# Reshaping a nanobody against a Paracoccus solute binding protein

The surface covered by this nanobody was a set of strands bearing hydrophobic side chains, bordered by polar loops and a bit of helix. It belonged to a transferrin-binding protein-like solute binding protein from Paracoccus sp., possibly represented here by a single domain.

Target sequence: MACLFVAACGGGGGSSVTPVDPVAPSFNALMAESRAFYGTYAGDGKLSDNLTPQMPVAGNFNYQGTALLWTGDKINNTSLDTPDMDTVVAAGRLSATADIAGNSITGQITDFKSATGQPMVSGSVGVGGTISDNSYIGTPTGQLNIGINRYNVTGGSVIGHFVGDYARGTAGIVAGNLNEGAETFMMTYTGER

Starting nanobody: QVQLQESGGGLVQAGGSLRLSCAASGTPFIIISMGWYRQAPGKEREFVATISDSGGTKYADSVKGRFTISRDNAKNTVYLQMNSLKPEDTAVYYCAVYAIDLSRGYRVADYWGQGTQVTVSS

Folding the sequences together gives this model.
């Protein structure tokens, strides 16, 4: 049912009108944003062909973007440079902040939307790491819930890059351990400032 | 790609000990976790032990207290010390590694060894 977006509360006795929260992006909308990033930054097919050639010496940069999740045997068929978009389990939102002079980037992946036929996914995965030139490495953190299963992120690696001029974009891969190695997962993420 | 070399299997009498080794080599990679699985004739492959990059270990109940997993990060090598061996430990033991392959567009995959036979006589 469509909710009227005006303060349509009746007359002087009306309760305060609370704005309706915007509908969160669908899985397909997140996938389209991810594809657009690859169209912009992959050049002739690889993000590694478009790594930031000259990093800024300072700045606090805020990146917004998307993330893609794979689990199980589908992990073996995908990569950061050429993600297998047809086998994504779920997509999420990336928000990250880089402190260039401090050589750090910290981000979170949240708000997952599952592909058709896949279990519901929720949680928060921490990403980022220590910056060296146009790359960074770190350890993922957080929680990932897949269907009825509740997992803690207990280790793994984050490897990321800055892409485009002046670190306009960032992209990275997460290979993670869940519940001390009981399960594994893989994610990619992409974002722009 | 990542290649795994297992060693240390063989024939041993019940109550004896063996130490398995598995060295990872090949293209540049970052190892996330390493472990051992085994498969006895006519049975499905089963989990034995894992060690994560944070140092956490996990063991199957059937080997807990008898087997110890460890790793040497400088050599990218995982070990399985197997003590108090029983005939039911007889199996092909497989090394498994979960890693990021830096040379293949940052691909993540499970890599498996060819297996080493462990036979425990009564």

All structures and binding outcomes were computed, and none was measured. Residues are numbered sequentially along each chain, not by an antibody scheme. Each candidate carried replacements in the nanobody's binding loops (CDR1 to CDR3) and was compared with the running best, initially the starting design.

## Lys58 to Met, Tyr106 to Gln, Ala109 to Met

If the binder took on Lys58 to Met, Tyr106 to Gln and Ala109 to Met, its engagement with the target was predicted to be severely impaired. No reliable pose emerged. In CDR3, Tyr106 had packed against target Leu80, Ile159, His161 and Ile173 and hydrogen-bonded to His161. Losing that ring plausibly mattered more than altering Lys58, which grazed target Ala182, or Ala109, which rested on target Asn76.

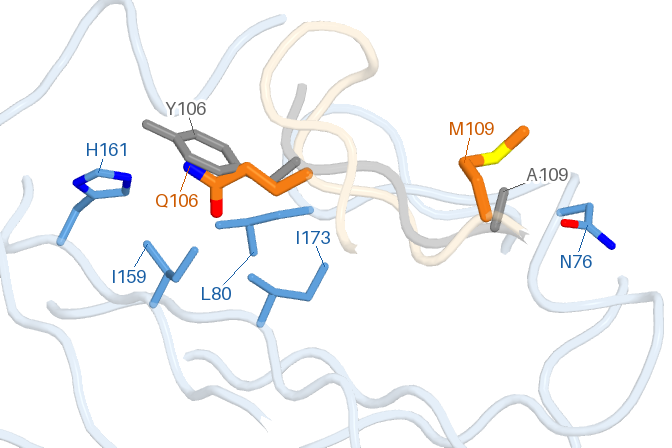
Tyr106 to Gln and Ala109 to Met, laid onto the earlier pose near target Asn76, Leu80 and His161, with old side chains gray, new ones orange and target residues blue. Each close-up shows one of several predicted models, with close polar atoms joined by dashes; a bond that most other predictions lack is treated as absent in the text.

## Ser33 to Glu

The Ser33 to Glu mutant was expected to bind less avidly than the running best. This CDR1 serine had only brushed target Asn177, and the mutant could not be placed confidently. A longer, charged side chain may have been hard to accommodate there.

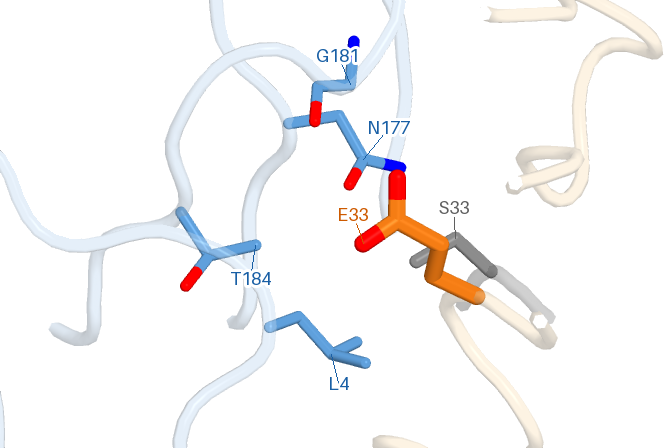
Ser33 to Glu near target Asn177, Gly181 and Thr184.

## Asp53 to Val, Ser54 to Tyr

Following Asp53 to Val and Ser54 to Tyr in CDR2, predicted binding was weaker. The pose was uncertain, but valine's side chain could not reproduce the aspartate's hydrogen bond to the backbone of target Gly156. Tyrosine also added bulk where serine had grazed target Thr154.

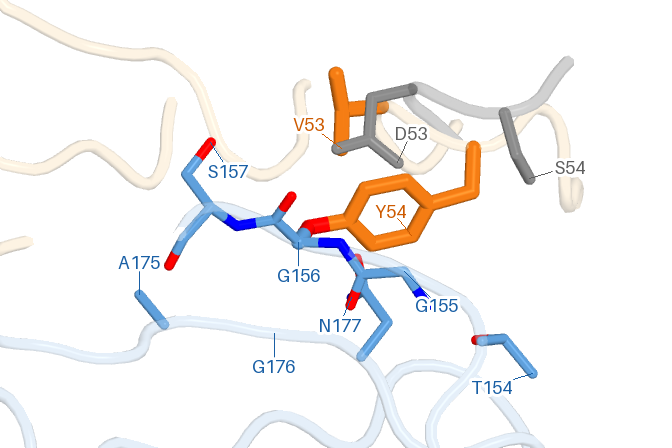
Asp53 to Val and Ser54 to Tyr near target Thr154, Gly156 and Asn177.

## Ser52 to Pro, Leu102 to Ile, Tyr106 to Arg

With Ser52 to Pro, Leu102 to Ile and Tyr106 to Arg in place, the modelled binder greatly underperformed the running best. It had no dependable pose. Ser52 and Leu102 had made only marginal contacts, so suspicion fell on exchanging the tyrosine ring for a charge amid hydrophobic target residues, although proline could also have distorted CDR2.

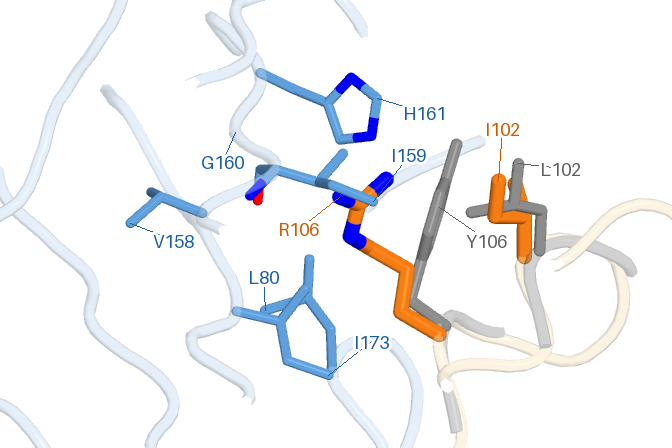
Tyr106 to Arg and Leu102 to Ile, laid onto the earlier pose near target Leu80, Ile159 and His161.

## Gly105 to Arg

If the binder took on Gly105 to Arg, its engagement was predicted to suffer. The glycine's backbone had hydrogen-bonded to the backbones of target Leu80 and Asp81, whereas the mutant's position was unresolved. Glycine permits conformations that other residues resist, and this pairing may have needed one.

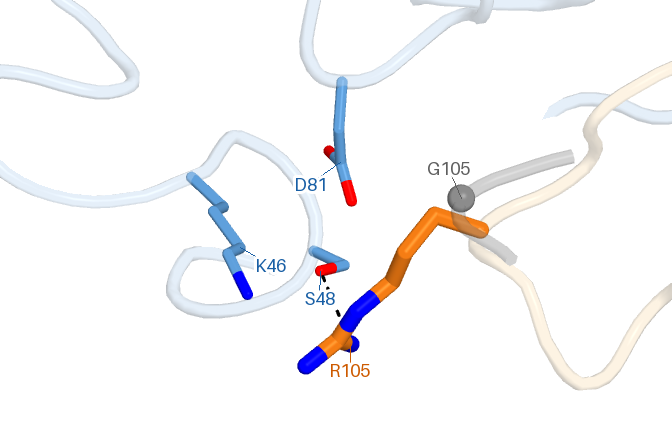
Gly105 to Arg near target Lys46, Ser48 and Asp81.

## Val108 to Thr

The Val108 to Thr mutant was expected to bind far more avidly than the running best. Valine had packed against target Ile75, Ile173, Ala175 and Met186. Threonine, similar in shape but bearing a hydroxyl, kept the Met186 contact and hydrogen-bonded to the backbones of target Ile75 and Thr78. Its own backbone paired with target Asn77 and Thr78.

Elsewhere, binder Asp53 and Asp110 gained side-chain hydrogen bonds to target Asn77's neighbour Asn76 (from Asp110) and to target Asn177 (from Asp53), while binder Ile100 shifted from target Ile159 to Ile173. A seemingly hydrophobic site thus appeared to reward satisfying the backbone groups at its edge. This candidate became the running best.

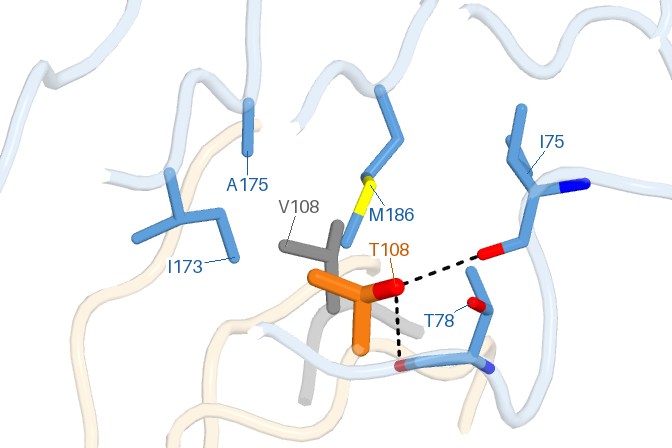
Val108 to Thr among target Ile75, Thr78, Ile173 and Met186.

## Thr57 to His, Gly105 to Asn, Arg107 to Gln

Following Thr57 to His, Gly105 to Asn and Arg107 to Gln, computed binding was weaker. Position 57 still hardly reached target Glu180, and Gln107 added a hydrogen bond to target Asn77. Asn105, however, packed against target Lys46 and Asp81 without the glycine's backbone pairing, a loss that probably outweighed the new contacts.

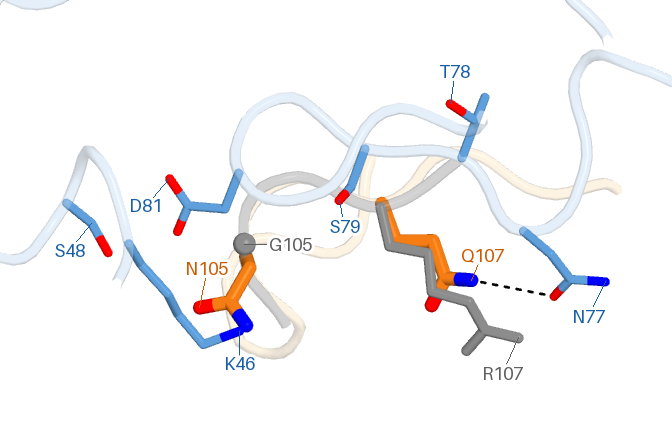
Gly105 to Asn and Arg107 to Gln near target Lys46, Asn77 and Asp81.

## Tyr98 to Trp, Tyr106 to Thr, Asp110 to Glu

With Tyr98 to Trp, Tyr106 to Thr and Asp110 to Glu in place, the binder was predicted to fall far below the running best. No convincing arrangement was found. Threonine was probably too short to fill the space left by Tyr106, but the other replacements also altered contacts: Tyr98 had lain against target Ile75 and Thr184, and Asp110 had bonded to target Asn76.

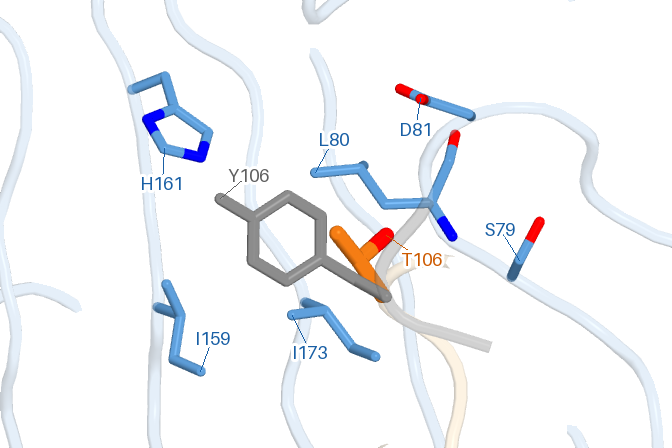
Tyr106 to Thr, laid onto the earlier pose near target Leu80, Ile159, His161 and Ile173.

## Thr50 to Asp, Tyr106 to Arg

If the binder took on Thr50 to Asp and Tyr106 to Arg, its engagement was expected to be greatly impaired. Thr50, in CDR2, had scarcely met target Gly181. As in every earlier candidate lacking Tyr106, the pose was unreliable, which implicated the ring without isolating its effect.

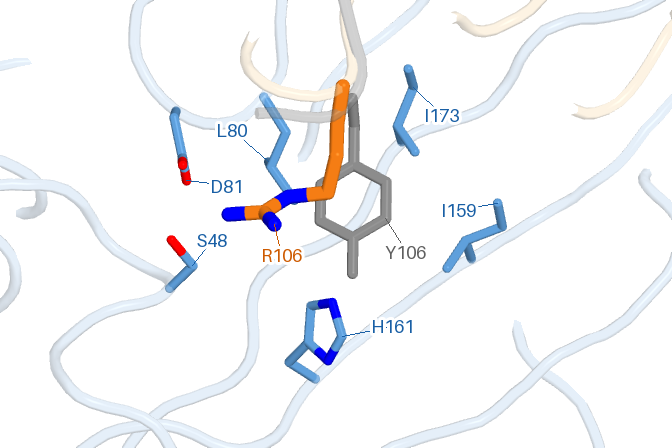
Tyr106 to Arg, laid onto the earlier pose near target Leu80, Asp81 and His161.

## Thr50 to Val, Thr108 to Pro

The mutant with Thr50 to Val and Thr108 to Pro was predicted to bind much less avidly than the running best. Val50 packed against target Gly181 and Ala182, and Pro108 against target Ile173, Ala175 and Met186. Yet proline has neither a hydroxyl nor a backbone NH, and the threonine's hydrogen bonds vanished, along with that between binder Gly105 and target Asp81. Extra packing apparently could not compensate.

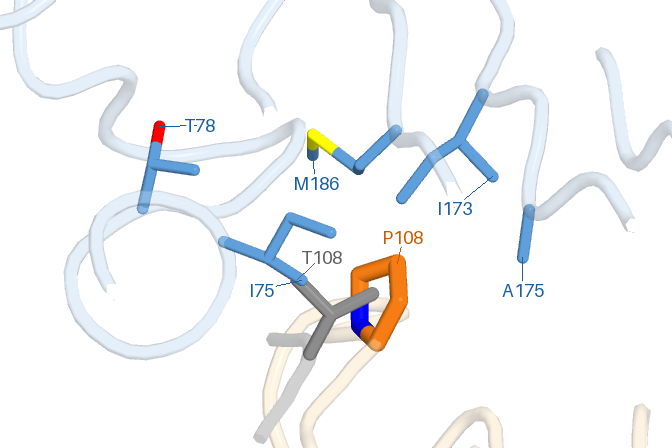
Thr108 to Pro among target Ile75, Thr78, Ala175 and Met186.

## Thr50 to Asn, Lys58 to Asn

Following Thr50 to Asn and Lys58 to Asn, the binder was predicted to bind more strongly. Asn50 turned a glancing contact into a hydrogen bond with the backbone of target Gly181. Asn58 exchanged lysine's packing on target Ala182 for a bond to the backbone of target Glu180. Short, neutral amides seemed well suited to this loop's available peptide groups, and the pair was carried forward.

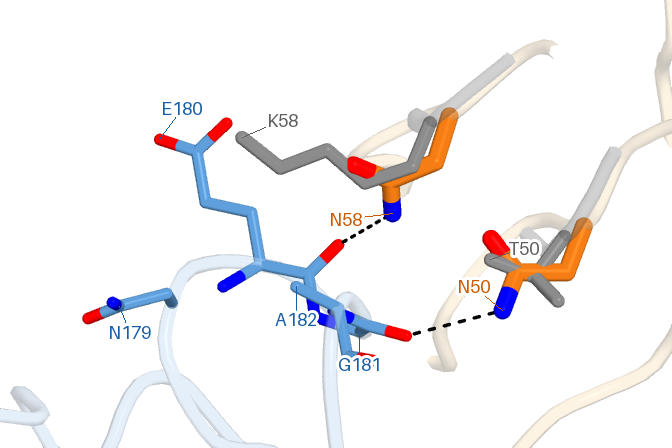
Thr50 to Asn and Lys58 to Asn beside target Glu180, Gly181 and Ala182.

## Ile30 to Pro, Thr108 to Lys, Asp110 to Ser

With Ile30 to Pro, Thr108 to Lys and Asp110 to Ser in place, the modelled binder fell well short of the running best. Its placement was doubtful. Lysine put a long, charged chain where threonine had fitted against target Met186, a likely cause, though Ile30's packing on target Ile159 and Asp110's bonding to target Asn76 were also at stake.

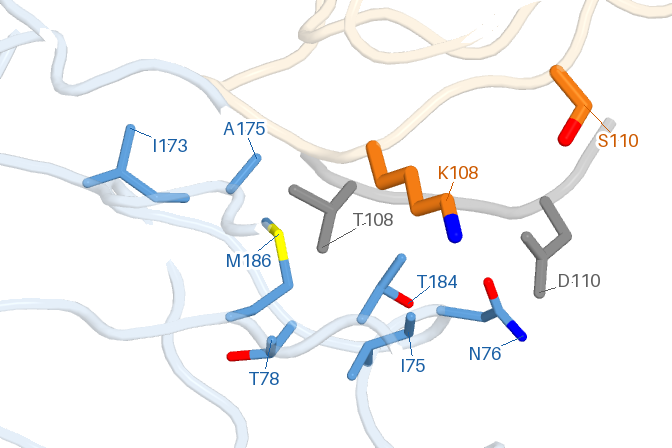
Thr108 to Lys and Asp110 to Ser near target Ile75, Asn76 and Met186.

## Ser33 to Gly, Asn58 to Tyr

If the binder took on Ser33 to Gly and Asn58 to Tyr, its predicted engagement was impaired. Glycine lost the serine's light contacts with target Asn177 and Thr184. Tyr58 packed on target Ala182 but gave up the hydrogen bond to target Glu180, again suggesting that this loop preferred polar partners.

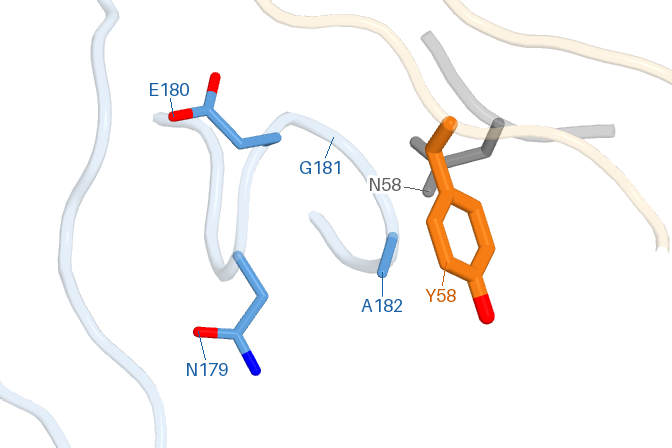
Asn58 to Tyr beside target Glu180 and Ala182.

## Tyr98 to Lys, Asp110 to Leu

The mutant with Tyr98 to Lys and Asp110 to Leu was expected to bind less avidly than the running best. Lys98 still touched target Ile75 and Thr184 and bonded to the latter, but lost the tyrosine's packing on target Ala175 and its hydrogen bond to the backbone of target Phe185. Leu110 held target Asn76 through its own backbone alone. Either change could have contributed.

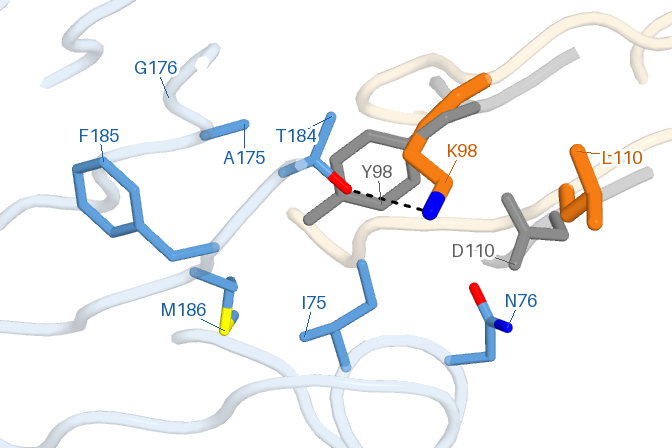
Tyr98 to Lys and Asp110 to Leu near target Asn76, Thr184 and Phe185.

## Ser52 to Thr, Arg104 to Ser, Asp110 to Gln

Following Ser52 to Thr, Arg104 to Ser and Asp110 to Gln, computed binding was stronger. Thr52, larger by a methyl group, kept the packing on target Asn177 and also reached target Glu180, perhaps explaining the gain. Position 104 remained only lightly in touch with target Ser79. Gln110 retained just the backbone-mediated bond to target Asn76, so the aspartate's side-chain bond seemed dispensable. All three entered the running best.

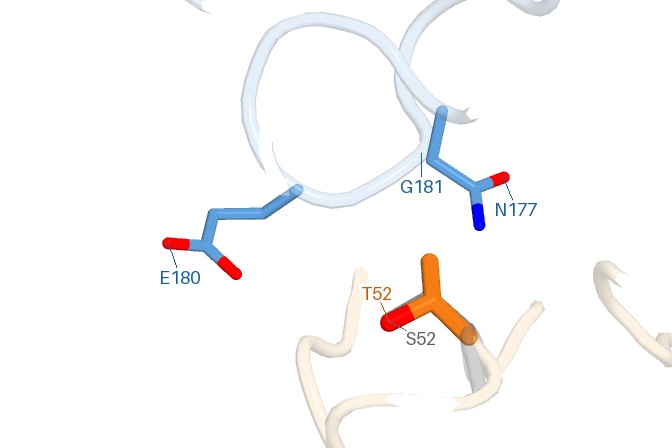
Ser52 to Thr beside target Asn177, Glu180 and Gly181.

## Asp53 to Ser, Ser54 to Asp, Ala109 to Val

With Asp53 to Ser, Ser54 to Asp and Ala109 to Val in place, the binder was predicted to underperform the running best by a wide margin. Ser53 still bonded to target Gly156 but no longer to target Asn177. Asp54 lost the serine's bond to the backbone of target Thr154, and binder Asn58 released target Glu180. Val109 remained peripheral, so the damage probably lay in CDR2's hydrogen-bond network.

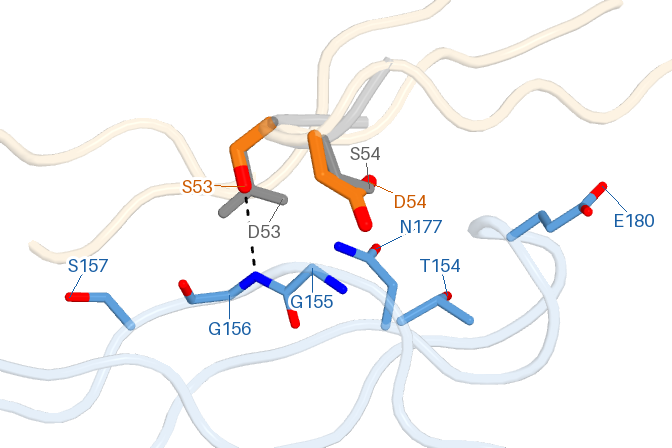
Asp53 to Ser and Ser54 to Asp near target Thr154, Gly156 and Asn177.

## The resulting design

The best design combined Thr50 to Asn, Ser52 to Thr, Lys58 to Asn, Arg104 to Ser, Val108 to Thr and Asp110 to Gln. It had a confidently modelled interface and was predicted to bind far better than the starting nanobody.

Final sequence: QVQLQESGGGLVQAGGSLRLSCAASGTPFIIISMGWYRQAPGKEREFVANITDSGGTNYADSVKGRFTISRDNAKNTVYLQMNSLKPEDTAVYYCAVYAIDLSSGYRTAQYWGQGTQVTVSS

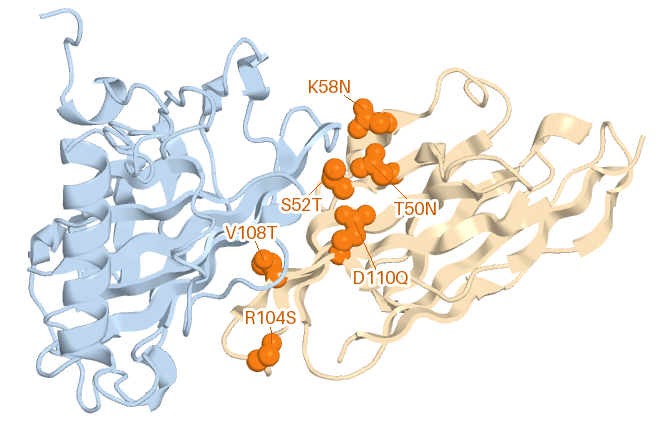
The final complex, with the target pale blue, the binder pale orange and side chains differing from the start as orange spheres.

## What this target wants from a binder

The predictions favored hydrophobic cover for the target's strands and hydrogen bonds to its surrounding loops. Binder Ile30, Ile32 and Ile100 covered target Ile159, Ile173 and Ala175, while binder Tyr98 and Tyr106 combined ring packing with bonds to target Phe185 and His161. Neither tyrosine was replaced alone, but every candidate lacking one fared worse.

The clearest preferences were threonine at binder position 108, compact and able to bond to the target backbone, and glycine at 105. In CDR2, the predictions favored short polar side chains: Asn50, Thr52 and Asn58 against the target's Glu180 and Gly181 loop, and Asp53 and Ser54 toward target Gly156 and Thr154. They argued against a long, charged residue at binder position 33, proline or lysine at 108, and trading hydrogen bonds to the target backbone for extra packing.